User: What is the target, and where does the binder sit?

Advisor: It is MjaVIP, a putative type II restriction enzyme from Methanocaldococcus jannaschii. The site spans its N-terminal segment and neighbouring helices, where charged residues border a hydrophobic surface.

User: Here is the target: MLHFGGFIMEINHISKILEKEREEYIRNKVEEYLKQGFSKDDAVNKANQSWRTYIGHRIQDVIYNLLKKFLKDSGLKVTTDKALNNRNLPEELDKVKRLIAINYGEYLFLPDADVIVYKVENNDIKIIAIISVKNSFRERRFETTYWKLKLKESPVTSHIKVFLATPDKDNEISYKCPNGKPKKMRIILEYELDGIYFLKEDFEETEKAKHFGKIVEDIIEISKKL

And the starting 83-residue minibinder: SEEEKKIEELLKKAEELLKEAEELAKKGDYEEAIKELEEAVKLLEEALKIAKELGNEELIKLVEFLLKLVKLLIEEIKKKLEE

Co-folded model of the target and the binder:
Amino acid sequence: MLHFGGFIMEINHISKILEKEREEYIRNKVEEYLKQGFSKDDAVNKANQSWRTYIGHRIQDVIYNLLKKFLKDSGLKVTTDKALNNRNLPEELDKVKRLIAINYGEYLFLPDADVIVYKVENNDIKIIAIISVKNSFRERRFETTYWKLKLKESPVTSHIKVFLATPDKDNEISYKCPNGKPKKMRIILEYELDGIYFLKEDFEETEKAKHFGKIVEDIIEISKKL
Amino acid sequence: SEEEKKIEELLKKAEELLKEAEELAKKGDYEEAIKELEEAVKLLEEALKIAKELGNEELIKLVEFLLKLVKLLIEEIKKKLEE
């Protein structure tokens, strides 16, 4: 098994790599917008807006590729909500899609699950976990907790673990209030979710709040109990 | 495929070099650790070449990220060596 976790996941180098990518991305975009005739201030603002859209997808891709690689030898499979929205869905993924659907009376909806971990045993599919990926918490701060609560309401989906993975770039849940207490958002997210996995070093580790490098071991252990 | 198996072999060899580099860095043997990591870069660059020849986008993305990681580790150990 290929394992880079000793360096990546213990010291959160993923966040450092992404910051270097941001610097290059912004510089290139500013240059592009200046060539289009925008002022420097407008070019910088547009580049930053473009990065905020891009980084969410980039983080999801990184997490997807790492989990797929590191969970493979444990017999665990990984897909994404993007893959589940394709028109020509293979039978296996179609089953995954139906197994995570939430019932709203006469309608079925998929939770906002960025990365999905499942296993296949004797042609049966068991969903192990979903991972929501958030770069920041400016909008939809508690969407992940809502989906956890909805999945918990049905005996068919109540076993599914719901994790949050985040660099927490703006320190919205990793840093404490000036009085030393955890921020309200951190308290609620940590209470309701099955785990928070930080893509950075600077946070207080707890039973549920861990460095991202622990997520592979945790998922494997959970899969054994199912 | 045989090419995907070659990539997995290269990734496994790179992982072994990273484990050795970690042990060397713990002992304070930073120059030796850097040499091991530079060899891992060579193996990952070969893996990337094969992944590109295959057109396997997922393997390309994985190996490109691993290359960025190992190069970052080299930078960090070089900074410790200068201290």

How are candidates judged?

Advisor: Each is compared with the baseline, the best design so far. Every structure and effect on binding is computed, not measured.

User: Does E58D make binding tighter or looser?

Advisor: Neither; predicted binding is about the same. On binder helix 3, the shorter Asp58 keeps glutamate's hydrogen bond and packing with target Tyr64 and its salt bridge to target Lys68, losing the packing against that lysine. The baseline keeps Glu58.

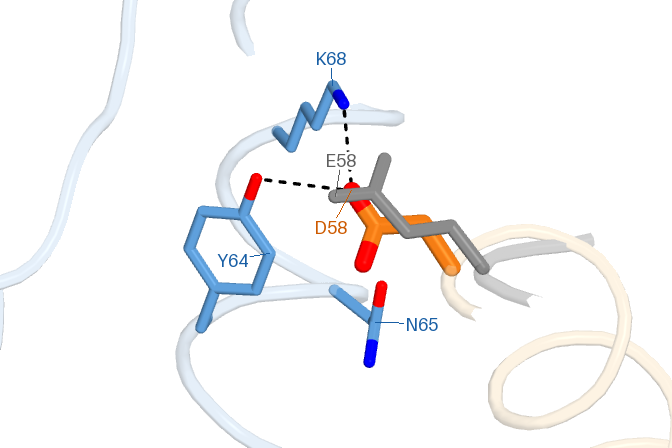
E58D beside target Tyr64, Asn65 and Lys68, with the old side chain gray, the new orange and target residues blue. In every panel, a dashed line is a polar contact in that particular model; the description keeps to bonds found in a majority of the models.

User: Does the candidate with E15D and V70L bind more tightly?

Advisor: No; predicted binding is far weaker. In the baseline, Glu15 on helix 1 only grazes target His3, and Val70 on helix 3 makes no lasting target contact. The candidate cannot be placed reliably, so contacts cannot explain the loss. Neither swap is kept.

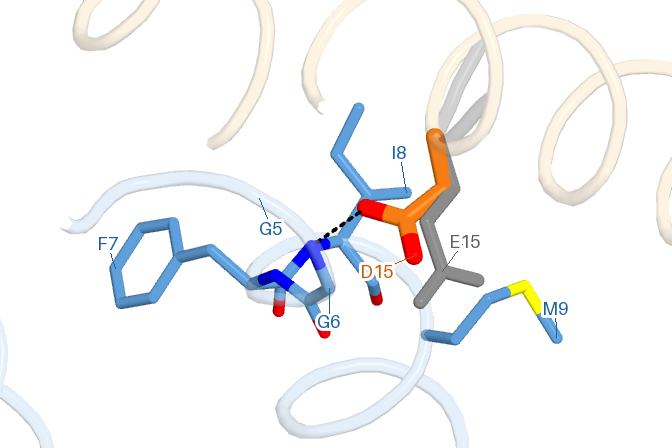
E15D near target Gly5 through Met9, with the old binder overlaid on the new pose.

User: Is the binder improved by V70L alone?

Advisor: It appears not; predicted binding worsens greatly. The larger leucine is enough to leave the binding arrangement uncertain, with no reliable contacts to show why. The baseline stands.

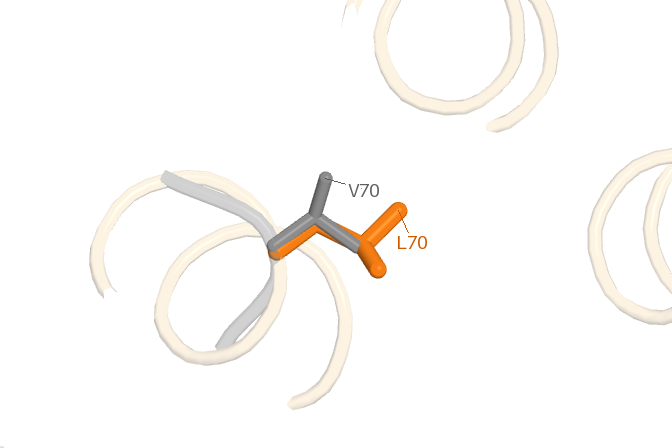
V70L, with no target residue near enough to draw.

User: Is V70L with L72Y an upgrade or a downgrade?

Advisor: A large predicted upgrade. Leu70 now meets target Phe7, while Tyr72, also on helix 3, lies against target His13, Lys16 and Ile17 as leucine did. Binder Lys19 also gains contact with target Gly5 and Gly6. Tyrosine's broad ring may settle the helix so that Leu70 fits, though L72Y is not tried alone. Both swaps enter the baseline.

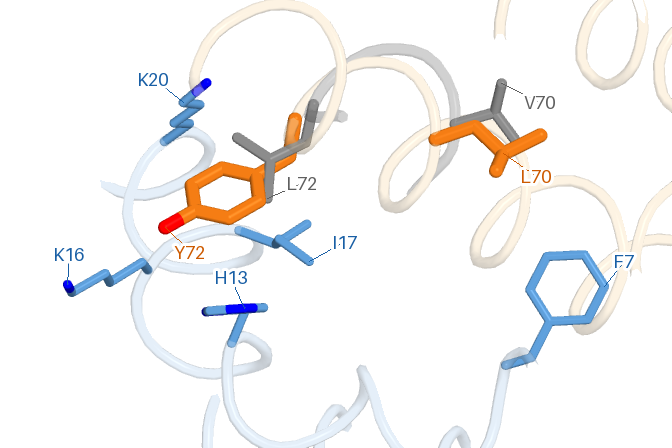
V70L and L72Y with target Phe7, His13, Lys16, Ile17 and Lys20.

User: Tell me if K12E, E15D and F65W together compromise binding.

Advisor: No, predicted binding is intact but no better. On helix 1, Glu12 hydrogen-bonds to target His3 and touches Phe4, where lysine had no stable contact. Asp15 bonds to the target backbone from Phe4 through Phe7, whereas glutamate bonded only at Phe7. On helix 3, Trp65 keeps phenylalanine's hydrophobic partners and adds target Leu66. The extra contacts bring no net gain, and the baseline stays.

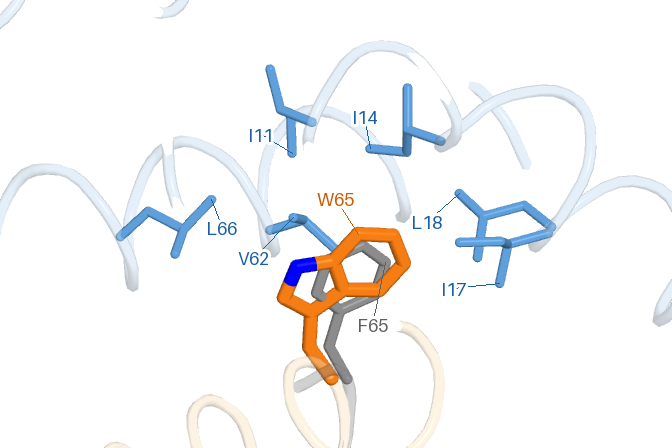
F65W among target Ile11, Ile14, Ile17, Leu18, Val62 and Leu66.

User: True or false: K19W changes binding very little.

Advisor: False; predicted binding improves. Trp19 on helix 1 covers target Gly5 and Gly6, as lysine did, and also reaches Met9. Glycines leave the backbone exposed, which plausibly suits a flat ring. Binder Leu11 and Glu15 also pick up target Phe4. Trp19 joins the baseline.

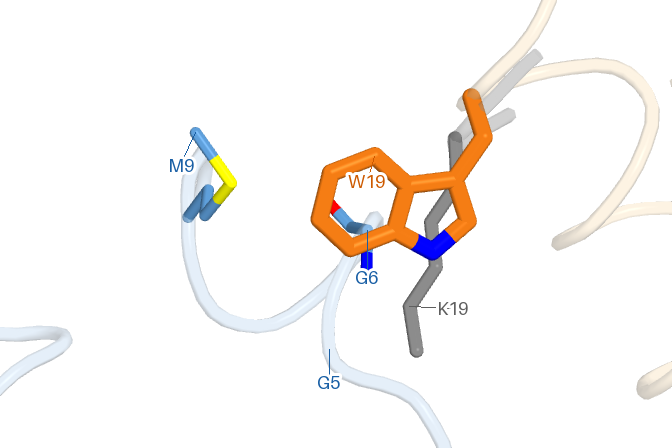
K19W beside target Gly5, Gly6 and Met9.

User: Do L11M, E15D and E58D together tighten or loosen binding?

Advisor: Neither; the candidate is expected to bind about as well. Met11 on helix 1 keeps leucine's contact with target Phe4 and adds Lys69. Asp15 trades a bond to the target backbone at Phe4 for one at Phe7. Asp58 retains its polar links to target Tyr64 and Lys68 but loses packing against both. Gains and losses may cancel; nothing is carried forward.

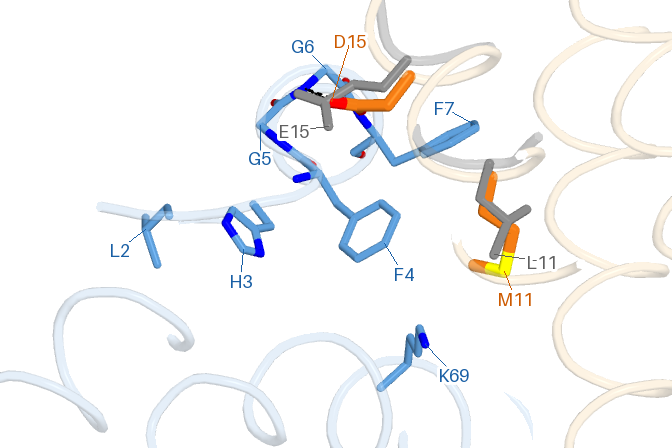
E15D and L11M with target Leu2 through Phe7 and Lys69.

User: Does pairing L11M with L73M give tighter binding?

Advisor: No; modelled binding is weaker. Leu11 rested against target Phe4, but here Met11 merely brushes Phe7 and Lys69. Met73 on helix 3 touches target Glu10 just as leucine did, while binder Glu15 loses contact with target Phe4 and Gly6. A looser hold on that segment may be responsible, but neither swap is isolated. Both are dropped.

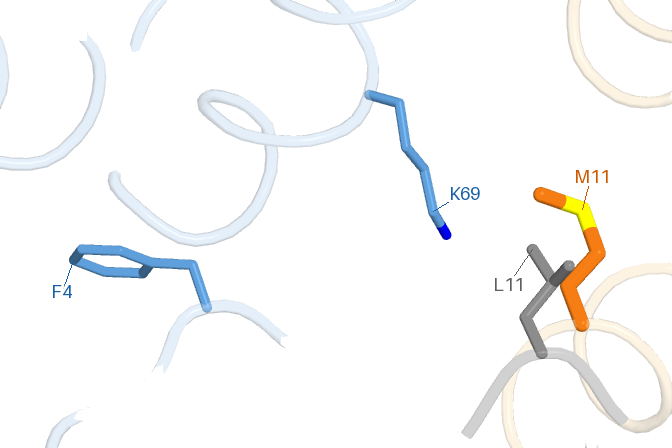
L11M with target Phe4 and Lys69.

User: Is the current baseline improved by E58D alone?

Advisor: It appears not; computed binding worsens. Asp58 keeps the hydrogen bond to target Tyr64 and salt bridge to Lys68, but no longer packs against either. In the starting design, this swap preserved the Tyr64 packing, which may explain why it was harmless there. Binder Glu15 also loses target Gly6. The baseline is unchanged.

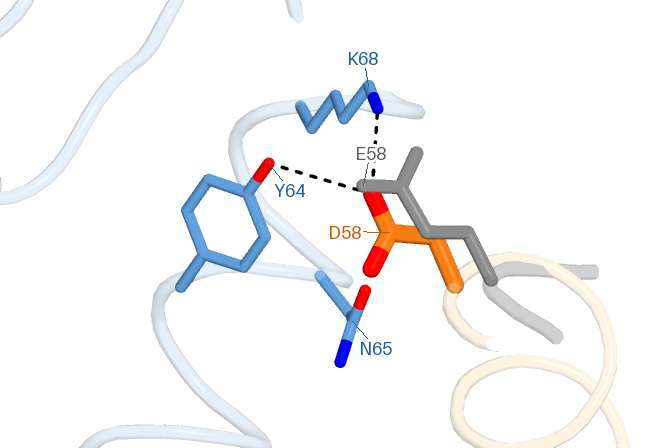
E58D beside target Tyr64, Asn65 and Lys68.

User: Is combining E4D, K12E, E15D and E58D an upgrade or a downgrade?

Advisor: A predicted upgrade. Where Lys12 only skimmed target His3, Glu12 hydrogen-bonds to it and nestles against His3 and Phe4. Asp15 bonds to the target backbone at Gly6 and Phe7 rather than Phe4 through Gly6; a short carboxylate suits exposed amides at a helix's start. Position 4 on binder helix 1 has no lasting contact either way, and Asp58 again sheds packing. Since E58D alone hurts, the gain probably comes from among the other swaps. All four enter the baseline.

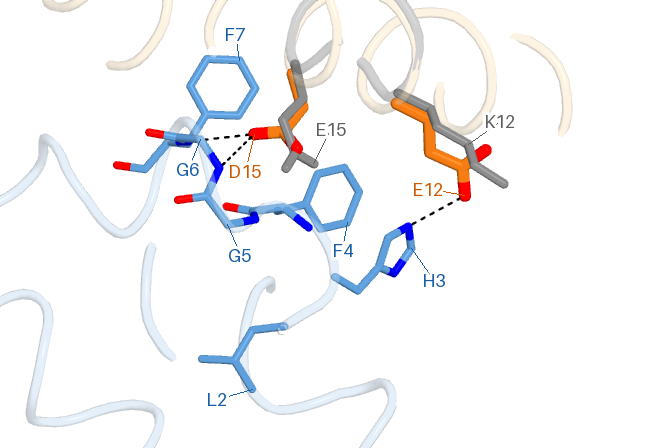
E15D and K12E along target Leu2 through Phe7.

User: Tell me if L62M compromises binding.

Advisor: Yes, severely, in the prediction. Leu62 on helix 3 sits against target Asn65, Leu66 and Lys69; methionine loses Asn65, and binder Trp19 loses target Met1. Leucine's branched shape may fit better than a flexible chain, though these small changes hardly explain so large a drop. Leu62 stays.

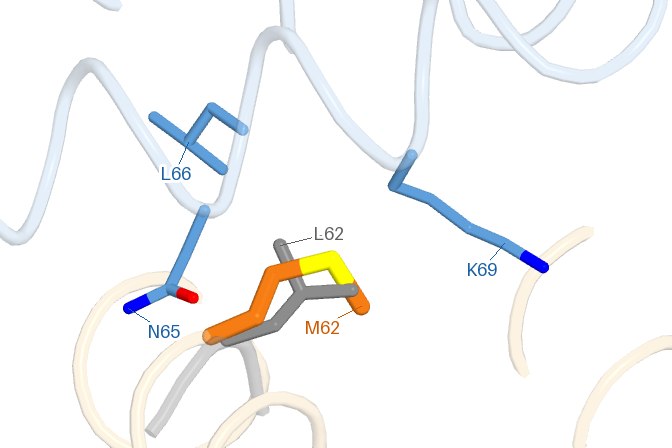
L62M with target Asn65, Leu66 and Lys69.

User: True or false: L62I with F65W makes little difference.

Advisor: False; predicted binding deteriorates. Ile62 loses target Leu66, and Trp65 gains target Ile11 but gives up Ile17 and Leu18. Binder Asp58's bond to target Tyr64 and binder Lys68's salt bridge to target Glu21 also disappear. The altered shapes may shift helix 3, but neither swap can be singled out, and neither is kept.

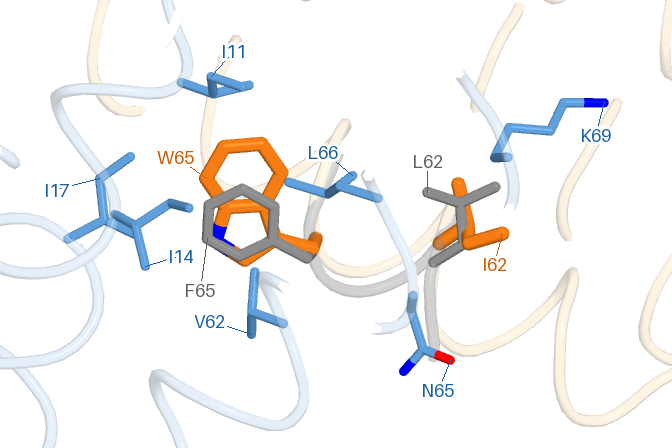
F65W and L62I amid target Ile11, Ile14, Ile17, Val62, Asn65, Leu66 and Lys69.

User: Is the binder improved by L11M, W19Y and L73M together?

Advisor: It appears not; predicted binding hardly changes. The smaller Tyr19 keeps target Met1 and Met9 but loses Gly5 and Gly6. Met11 holds target Phe4 and adds Lys69, and Met73 still meets target Glu10. Binder Leu69 gains target Phe7 and Ile11, perhaps compensating. The baseline stands.

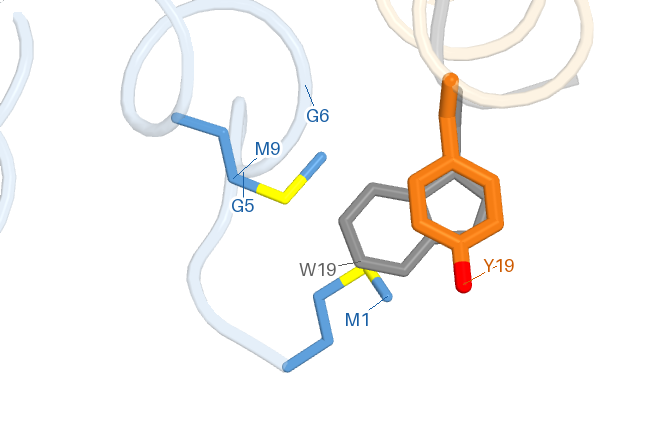
W19Y with target Met1, Gly5, Gly6 and Met9.

User: Does the candidate with A14H and F65V bind more tightly?

Advisor: No; predicted binding is far weaker. In the baseline, Ala14 on helix 1 touches target Phe7, and Phe65 contacts target Ile14, Ile17, Leu18, Val62 and Leu66. The candidate finds no dependable placement. Histidine might crowd Phe7 and valine might leave a cavity, but the effects cannot be separated. Both swaps are dropped.

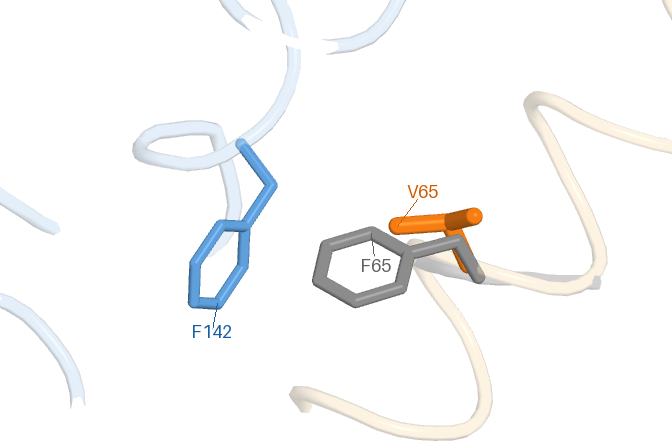
F65V near target Phe142, with the old binder overlaid on the new pose.

User: Which design is best overall?

Advisor: The one carrying E4D, K12E, E15D, K19W, E58D, V70L and L72Y. It has a confidently modelled interface and is predicted to bind far better than the start: SEEDKKIEELLEKADELLWEAEELAKKGDYEEAIKELEEAVKLLEEALKIAKELGNEDLIKLVEFLLKLLKYLIEEIKKKLEE

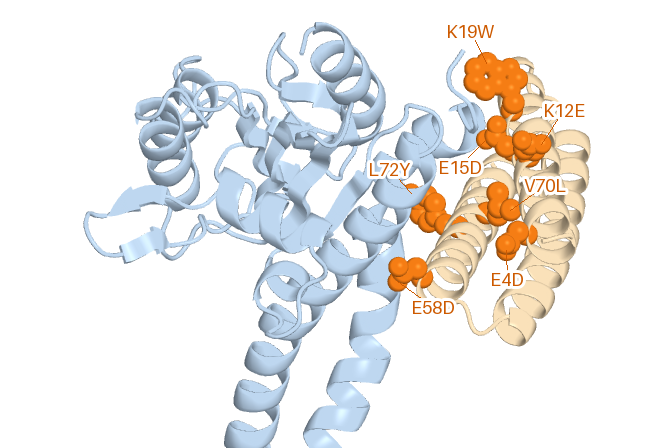
The final complex, target pale blue and binder pale orange, with side chains that differ from the start as orange spheres.

User: What does this target want from a binder?

Advisor: On helix 1, the predictions favor a close fit to the target's N-terminal segment: Glu12 bonding to target His3, an acid at 15 for the exposed backbone, and an aromatic at 19 reaching target Met9.

On helix 3, they favor Leu62 against target Leu66, Phe65 in the hydrophobic patch around target Ile14 and Val62, and Leu70 on target Phe7 together with Tyr72. Acids at binder positions 58 and 75 pair with target Lys68 and Lys20.

They disfavor V70L without Tyr72, L62M, and the pairs L62I with F65W and A14H with F65V. E58D, or L11M with L73M, can also cost predicted affinity depending on the accompanying residues, so swaps are best judged in combination.